The starting design is a nanobody that sits against a largely helical patch of a response regulator from Nitratireductor. All structures and outcomes here are model predictions, untested by experiment.

Target sequence: MKQKLLDGLQIMLVEEEALIAMDMEQLCYDNGAARVVTFGTLSSAAAHAATASVDAAILDIRLQGQWATELGHTLAARQVPFIFATSYTDAEPIFTEFPGAIIVPKPYSDTELMQALVQATRTVRSRESS

Starting nanobody: QVQLQESGGGLVQAGDSLRLSCAASGRTSSIRSVGWFRQAPGKEREFVAGISWRGTITHYADFVKGRFTISRDNVKNTVYLQMNSLKPEDTAVYYCAARAYLDRDDPSGVKDYWGQGTQVTVSS

In silico complex, binder last:
């Protein structure tokens, strides 16, 4: 019996466009997520990221003109795996602050997004286990 | 291609209820999610409520505060917004929007489709 890609995981989504966020949420549940929590603002996401149990996250890198740099650092400090799913892929120096971060450019397929998220969880788990 | 037609708007009194309908036609199997947005005179369009096409996920704007319920009829390919306890502040043109997948193998193949809007006017 095959396990689903996100079986039992708690997923955090940060996306300001409500319909896009709902697409991502449905995709995570289709892949076995136990809970998905969605934020359309950096301030509400940051509060959650600081204390709550999060197994993996999907972030846009910019919401309402603000960069998600601090949120990314908060998640990294807690060793929460995350990916960027964003339209800002080619000219942004912010990606140098997160070397090795997986970036999924919009538009993406369902498979691309899920494979990227799973790869991020595997990378963090490998460092913790070794 | 997806086409959306809203209906059910009108003039009502504060405290009344209305049900808006968004009938989807065309390639409805490509729809991923549907949402209701509204725009009052002089204001920017704002999200009201959304539902995944499978009907298992719903989201509501904070100002809804439990007064509105979004639902879907799979047989009719229609999404409803039940609006209860209406206030004058709810007066707006209500728009239905759908995100649809045109081609799964083409990353540029996701598009938003919008209806023409239906007027809701709530008098005190």
């Amino acid at each position: 019996m095959k396990q689903k890609l996100l079986d039992g995981l708690q997923i955090m989504l940060v996306e300001e466009e409500a319909l896009i966020a709902m697409d991502m949420e449905q995709l995570c549940y289709d892949n076995g997520a136990a809970r998905v929590v969605t934020f359309g603002t950096l301030s509400s996401a940051a509060a959650h990221a600081a204390t709550a149990s999060v197994d993996a996250a999907i972030l846009d890198i910019r919401l309402q003109g603000q960069w998600a740099t601090e949120l990314g650092h908060t998640l990294a400090a807690r060793q929460v795996p995350f990916i960027f799913a964003t339209s800002y892929t080619d000219a942004e120096p912010i990606f140098t602050e997160f070397p090795g971060a997986i970036i999924v450019p919009k538009p993406y397929s369902d498979t691309e997004l899920m494979q990227a998220l799973v790869q991020a969880t595997r990378t963090v788990r490998s460092r913790e286990s070794s | 291609q997806v086409q959306l037609q809203e209906s059910g708007g009108g003039l009502v009194q504060a405290g009344d209820s209305l049900r808006l309908s968004c009938a989807a036609s065309g390639r409805t199997s490509s729809i991923r999610s549907v949402g209701w947005f509204r725009q009052a005179p002089g204001k920017e369009r704002e999200f009201v409520a959304g539902i995944s096409w499978r009907g298992t996920i719903t989201h509501y704007a904070d100002f809804v505060k439990g007064r509105f319920t979004i639902s879907r009829d799979n047989v009719k390919n229609t999404v409803y917004l039940q609006m209860n306890s209406l206030k004058p502040e709810d007066t707006a043109v209500y728009y239905c929007a759908a995100r649809a997948y045109l081609d799964r193998d083409d990353p540029s193949g996701v598009k938003d489709y919008w209806g023409q809007g239906t007027q809701v006017t709530v008098s005190s």

Numbering runs sequentially along each chain, not by an antibody scheme. The binder's Arg32, Ser33 and Arg99 converge on target Asp23, and its framework residues Phe37 and Phe47 rest on target Leu19 and Ala18. CDR2 lies along target Met22 to Asp30, while CDR3 reaches target Pro107.

The first mutant combines S33F in CDR1 with I57R in CDR2. Binder Ser33 hydrogen-bonds to target Asp23, and Ile57 packs against target Glu25, Gln26 and Tyr29. Our model estimates that the pair sharply diminishes binding. Phe33 contacts target Met22, Asp23 and Gln26 but cannot hydrogen-bond. Arg57 bonds to target Gln26, while binder Ser52 and Thr56 lose their bonds to it and Arg54 loses its salt bridge to target Asp30. The larger side chains probably disrupt this polar network.

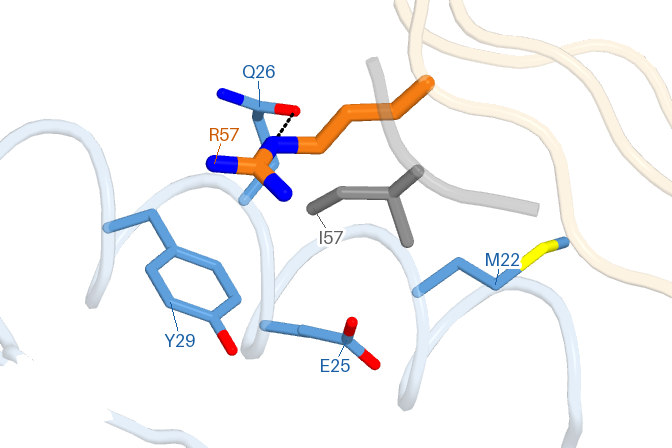
I57R near target Met22, Glu25, Gln26 and Tyr29, with the old side chain gray, the new one orange and target residues blue. Dashes in these pictures mark polar contacts in a single prediction; the description keeps to bonds found in a majority of the models.

G35R and T56S replace a CDR1 glycine that grazes target Leu19 and a CDR2 threonine that hydrogen-bonds to target Gln26. Probably, they leave the binder holding the target far less tightly. No reliable pose emerges. Arginine may be too large and charged for a spot beside leucine.

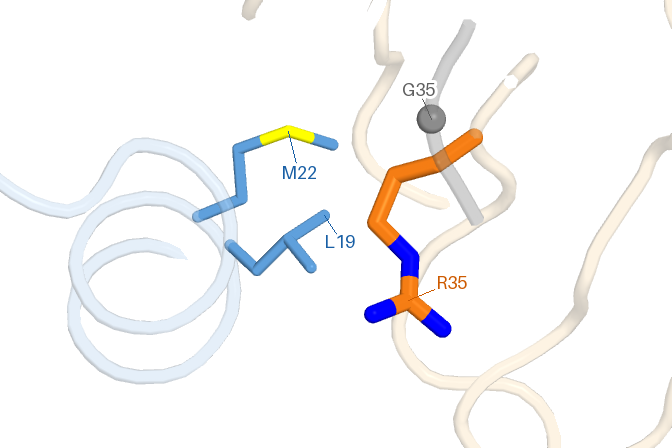
G35R with target Leu19 and Met22.

G50Y and T56A both fall in CDR2, where Gly50 brushes target Met22 and Thr56 bonds to target Gln26. If tested, this mutant should come out far behind the starting design. The model cannot place it confidently, perhaps because the tyrosine ring lacks room.

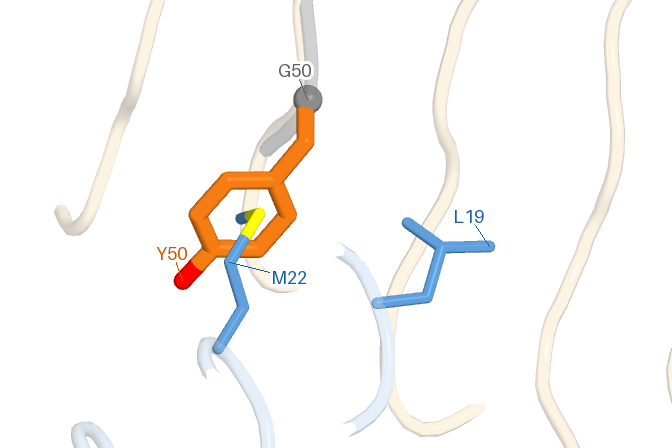
G50Y, laid onto the earlier design's pose, with target Leu19 and Met22.

T56P changes the same threonine, and S108Y replaces a CDR3 serine resting on target Pro107. Against the starting design, this mutant wins on predicted affinity and becomes the current lead. Binder Tyr108 lies against target Tyr108, Ser109 and Glu112, hydrogen-bonding to the glutamate. Pro56 only skims target Gln26, and binder Arg54 loses its salt bridge. The ring's wider contact plausibly outweighs these losses, though neither substitution is tried alone.

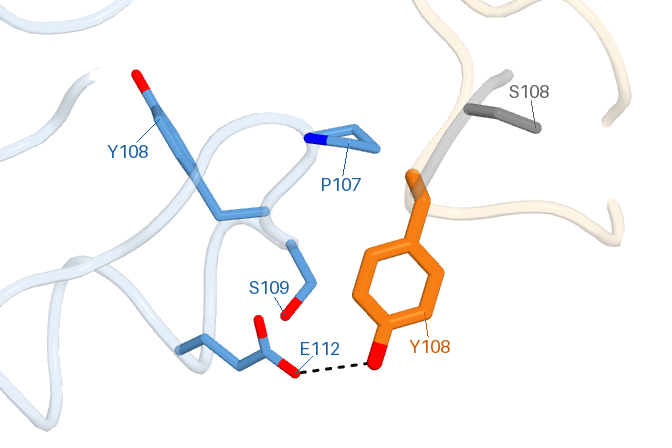
S108Y, with the old binder laid onto the new pose, beside target Pro107, Tyr108, Ser109 and Glu112.

G50M and I57V alter the glycine lightly touching target Leu19 and Met22, and the isoleucine lying on target Glu25, Gln26 and Tyr29. Together they are a large predicted loss for binding. There is no dependable pose to inspect, but crowding at binder position 50 is again a candidate.

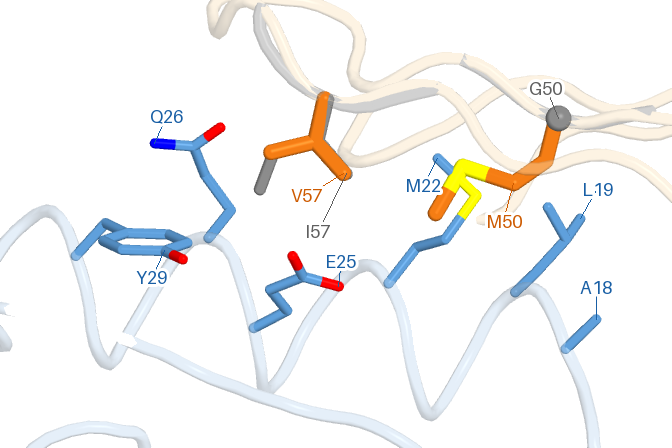
I57V and G50M, laid onto the earlier design's pose, with target Ala18, Leu19, Met22, Glu25, Gln26 and Tyr29.

R32L replaces a CDR1 arginine that, in the current lead, forms salt bridges with target Asp23 and Asp110, while G50K changes the glycine beside target Met22. Our model estimates a steep drop in binding and settles on no pose. Leucine cannot pair with aspartates, and lysine puts bulk and charge by a hydrophobic patch, so either could be responsible.

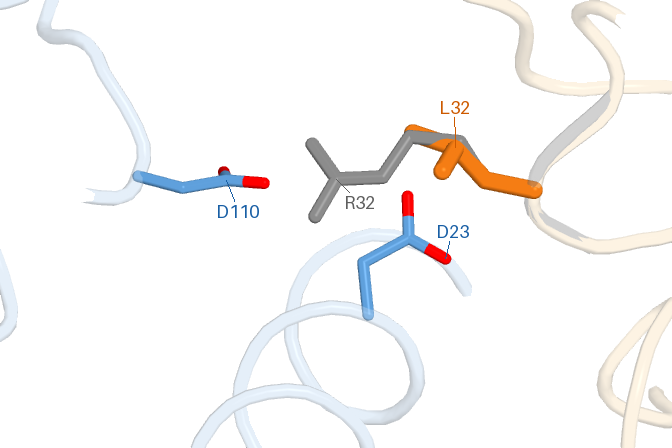
R32L, laid onto the earlier design's pose, with target Asp23 and Asp110.

In the S52I and R104P mutant, the original CDR2 serine has only glancing contact with target Met22 and Gln26, and the CDR3 arginine has no steady contact. The pair probably leaves the binder gripping more tightly, so it becomes the current lead. Ile52 packs against both target residues, likely filling space that serine leaves open. Pro104 stays off the target, although it may stiffen the loop.

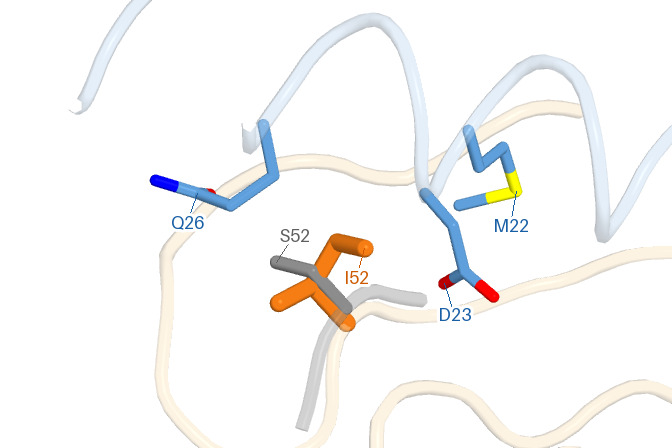
S52I with target Met22, Asp23 and Gln26.

I51F and Y108E change a CDR2 isoleucine that skims target Met22 and the tyrosine lying on target Tyr108, Ser109 and Glu112. If tested, the mutant should come out behind the current lead. Phe51 adds no packing, Glu108 only grazes target Pro107, and several other contacts lapse, including binder Tyr101's hydrogen bond to target Asp110. Losing the ring and bringing negative charge near target Glu112 are likely causes.

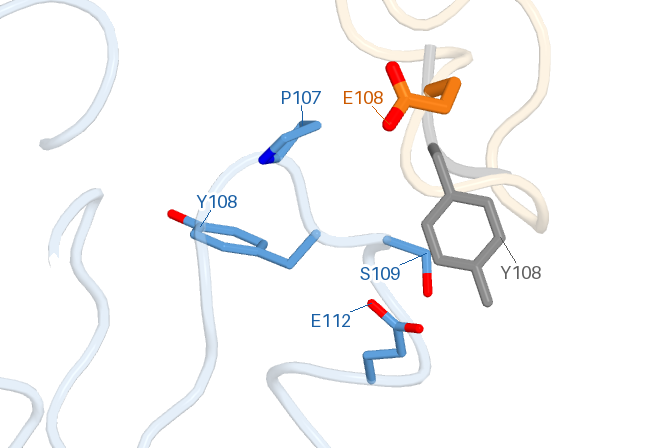
Y108E with target Pro107, Tyr108, Ser109 and Glu112.

S30G in CDR1, T58I in CDR2, and L102A and D105S in CDR3 come together. Only Thr58 touches the target, faintly, at Met22. Against the current lead, this mutant wins on predicted affinity, and all four substitutions carry forward. Ile58 is just as peripheral, while binder Arg32 loses its salt bridge to target Asp23 and Tyr101 its bond to target Asp110. The contacts do not explain the gain.

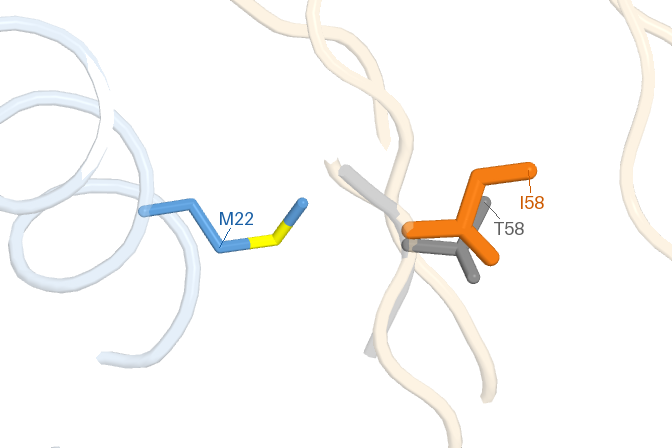
T58I with target Met22.

R32K and G109S replace the arginine that packs on target Asp23 and pairs with Asp110, and a CDR3 glycine with no lasting contact. The combination is predicted to be roughly binding-neutral, so the current lead stays. Lys32 reproduces both contacts, and binder Ser109 remains off the target. Positive charge at position 32 seems to matter more than which residue supplies it.

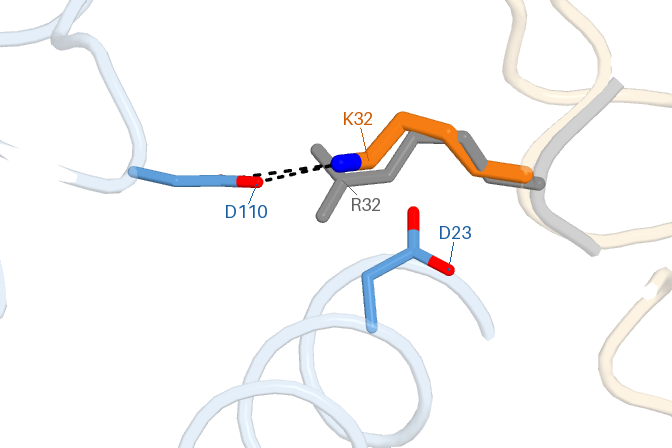
R32K with target Asp23 and Asp110.

I58V and P107Y change two marginal contacts: binder Ile58 brushes target Met22, and binder Pro107 brushes target Tyr108 and Ser109. Our model estimates that they diminish binding. Val58 remains marginal, and Tyr107 only grazes target Ser109. These small differences explain little, though proline may help shape CDR3.

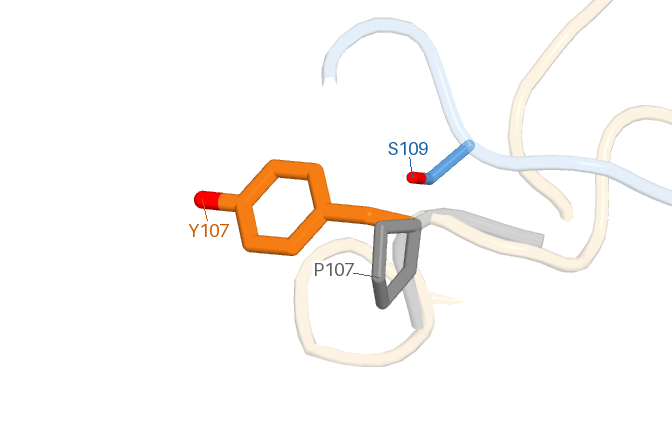
P107Y with target Ser109.

I52T replaces the isoleucine on target Met22 and Gln26. It comes with R99M in CDR3, where arginine lies along target Leu19 and Ile20 and forms a salt bridge with Asp23. Probably, the pair leaves the binder holding less tightly. Thr52 keeps its packing and adds a hydrogen bond to target Gln26. Met99 also packs but has no charge, and binder Ser33 shifts its bond from target Asp23 to the Leu19 backbone. Weaker pairing with that aspartate is the likely cost, even though binder Arg32 regains its salt bridge there.

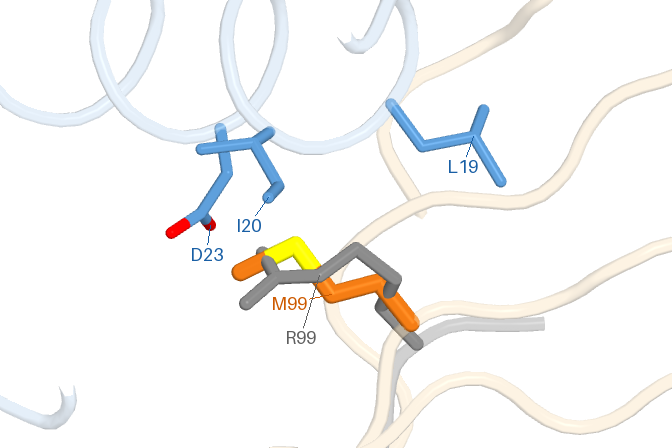
R99M with target Leu19, Ile20 and Asp23.

R32N and I51F alter the arginine spanning target Asp23 and Asp110 and the isoleucine at the edge of target Met22. If tested, this mutant should come out behind the current lead. Asn32 hydrogen-bonds to target Asp23 but gives up Asp110, and Phe51 again adds no packing. The missing charge may be responsible, but I51F appears in two weakened mutants and could contribute.

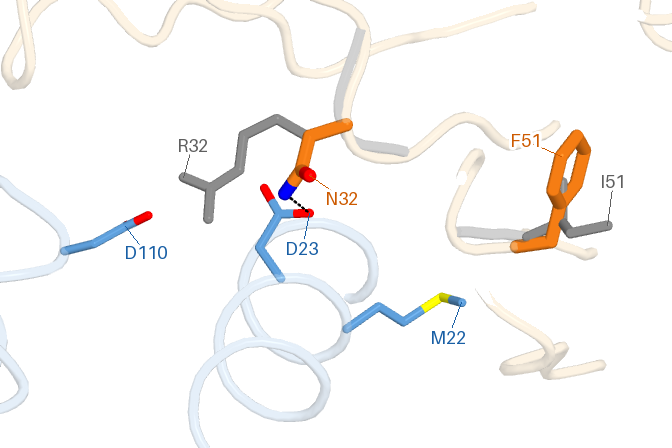
R32N and I51F with target Met22, Asp23 and Asp110.

G50A and R99H replace the glycine near target Leu19 and Met22 and the arginine paired with target Asp23. Against the current lead, this mutant loses heavily on predicted affinity. Ala50 packs on target Met22, and His99 keeps the arginine's packing but offers Asp23 a hydrogen bond instead of a salt bridge. Histidine is mostly uncharged, and even a methyl group at position 50 may be too much.

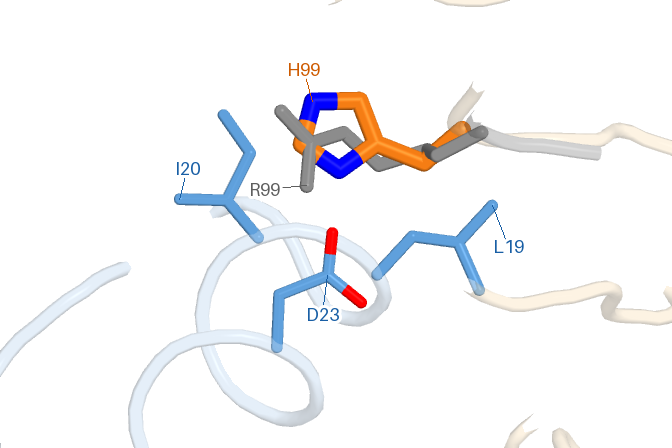
R99H with target Leu19, Ile20 and Asp23.

R32K and S33F change neighbors that both touch target Asp23, the serine through a hydrogen bond. They are a large predicted loss for binding, with no trustworthy pose. Since Lys32 is tolerated alongside G109S, suspicion falls on Phe33, which replaces a small hydrogen-bond donor with a bulky ring.

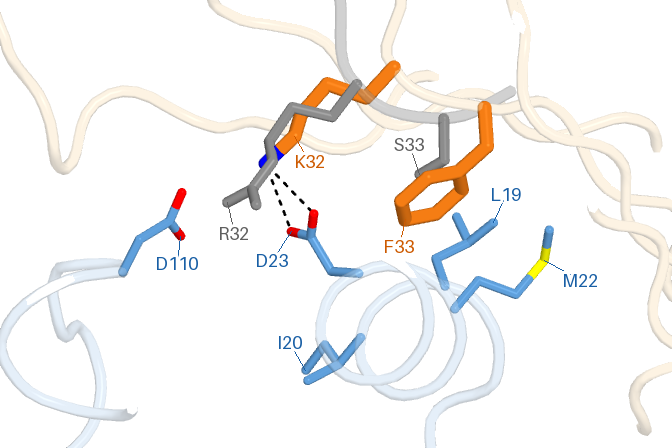
S33F and R32K, with target Leu19, Ile20, Met22, Asp23 and Asp110.

G35Y, I52H, I57V and Y101N span all three CDRs. Binder Gly35 and Tyr101 graze target Leu19 and Asp110 respectively, while Ile52 and Ile57 cover target Met22, Glu25, Gln26 and Tyr29. Our model estimates that binding falls sharply. Tyr35 and His52 both pack against and hydrogen-bond to the target helix, but Val57 retains only target Tyr29, Asn101 has no steady contact, and binder Ser33 loses its bond to target Asp23. The new bulk may displace more useful contacts.

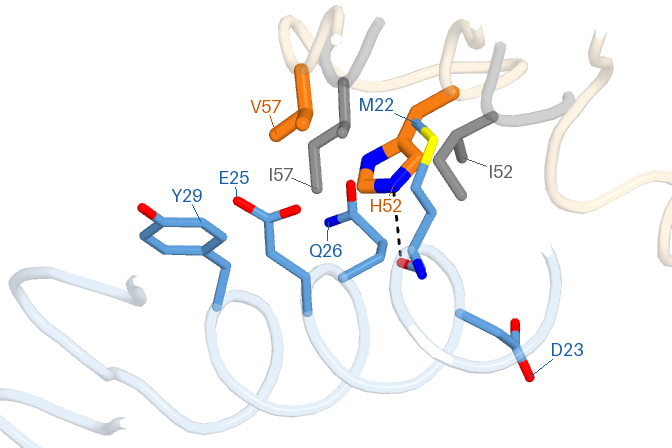
I52H and I57V with target Met22, Asp23, Glu25, Gln26 and Tyr29.

The best design overall carries S30G, S52I, T56P, T58I, L102A, R104P, D105S and S108Y. Its modelled interface is confident, and it is predicted to bind far better than the starting design.

Final nanobody: QVQLQESGGGLVQAGDSLRLSCAASGRTSGIRSVGWFRQAPGKEREFVAGIIWRGPIIHYADFVKGRFTISRDNVKNTVYLQMNSLKPEDTAVYYCAARAYADPSDPYGVKDYWGQGTQVTVSS

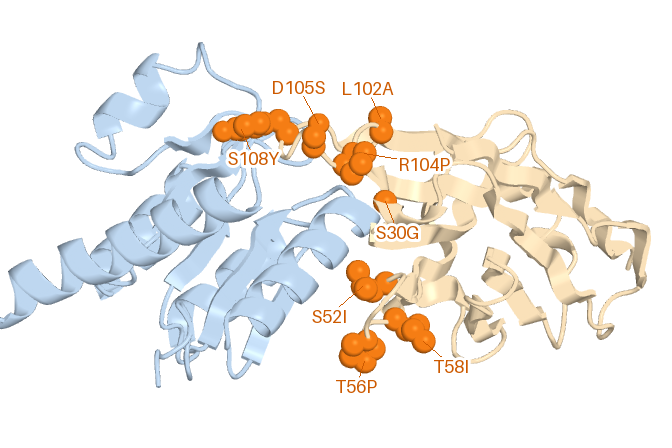
The whole final complex, with the target pale blue, the binder pale orange and side chains that differ from the start as orange spheres.

The predictions favor a binder that meets the target's acidic residues with charge and a small polar group: Arg99 and Ser33 at target Asp23, and arginine or lysine at position 32 for target Asp110. Around them, they favor nonpolar packing, with Phe37 and Phe47 on target Leu19 and Ala18, Ile52 on target Met22 and Gln26, and Ile57 reaching target Tyr29. Binder His59 adds a hydrogen bond to target Glu25, and tyrosine at binder position 108 covers the target's Tyr108 and Ser109.

Although substitutions are always tried in combination, the predictions argue against enlarging binder Gly35, Gly50 or Ser33, removing the charge at 32 or 99, and placing an acid at 108. Every mutant that replaces either glycine is predicted to bind far more weakly, even when it makes new contacts.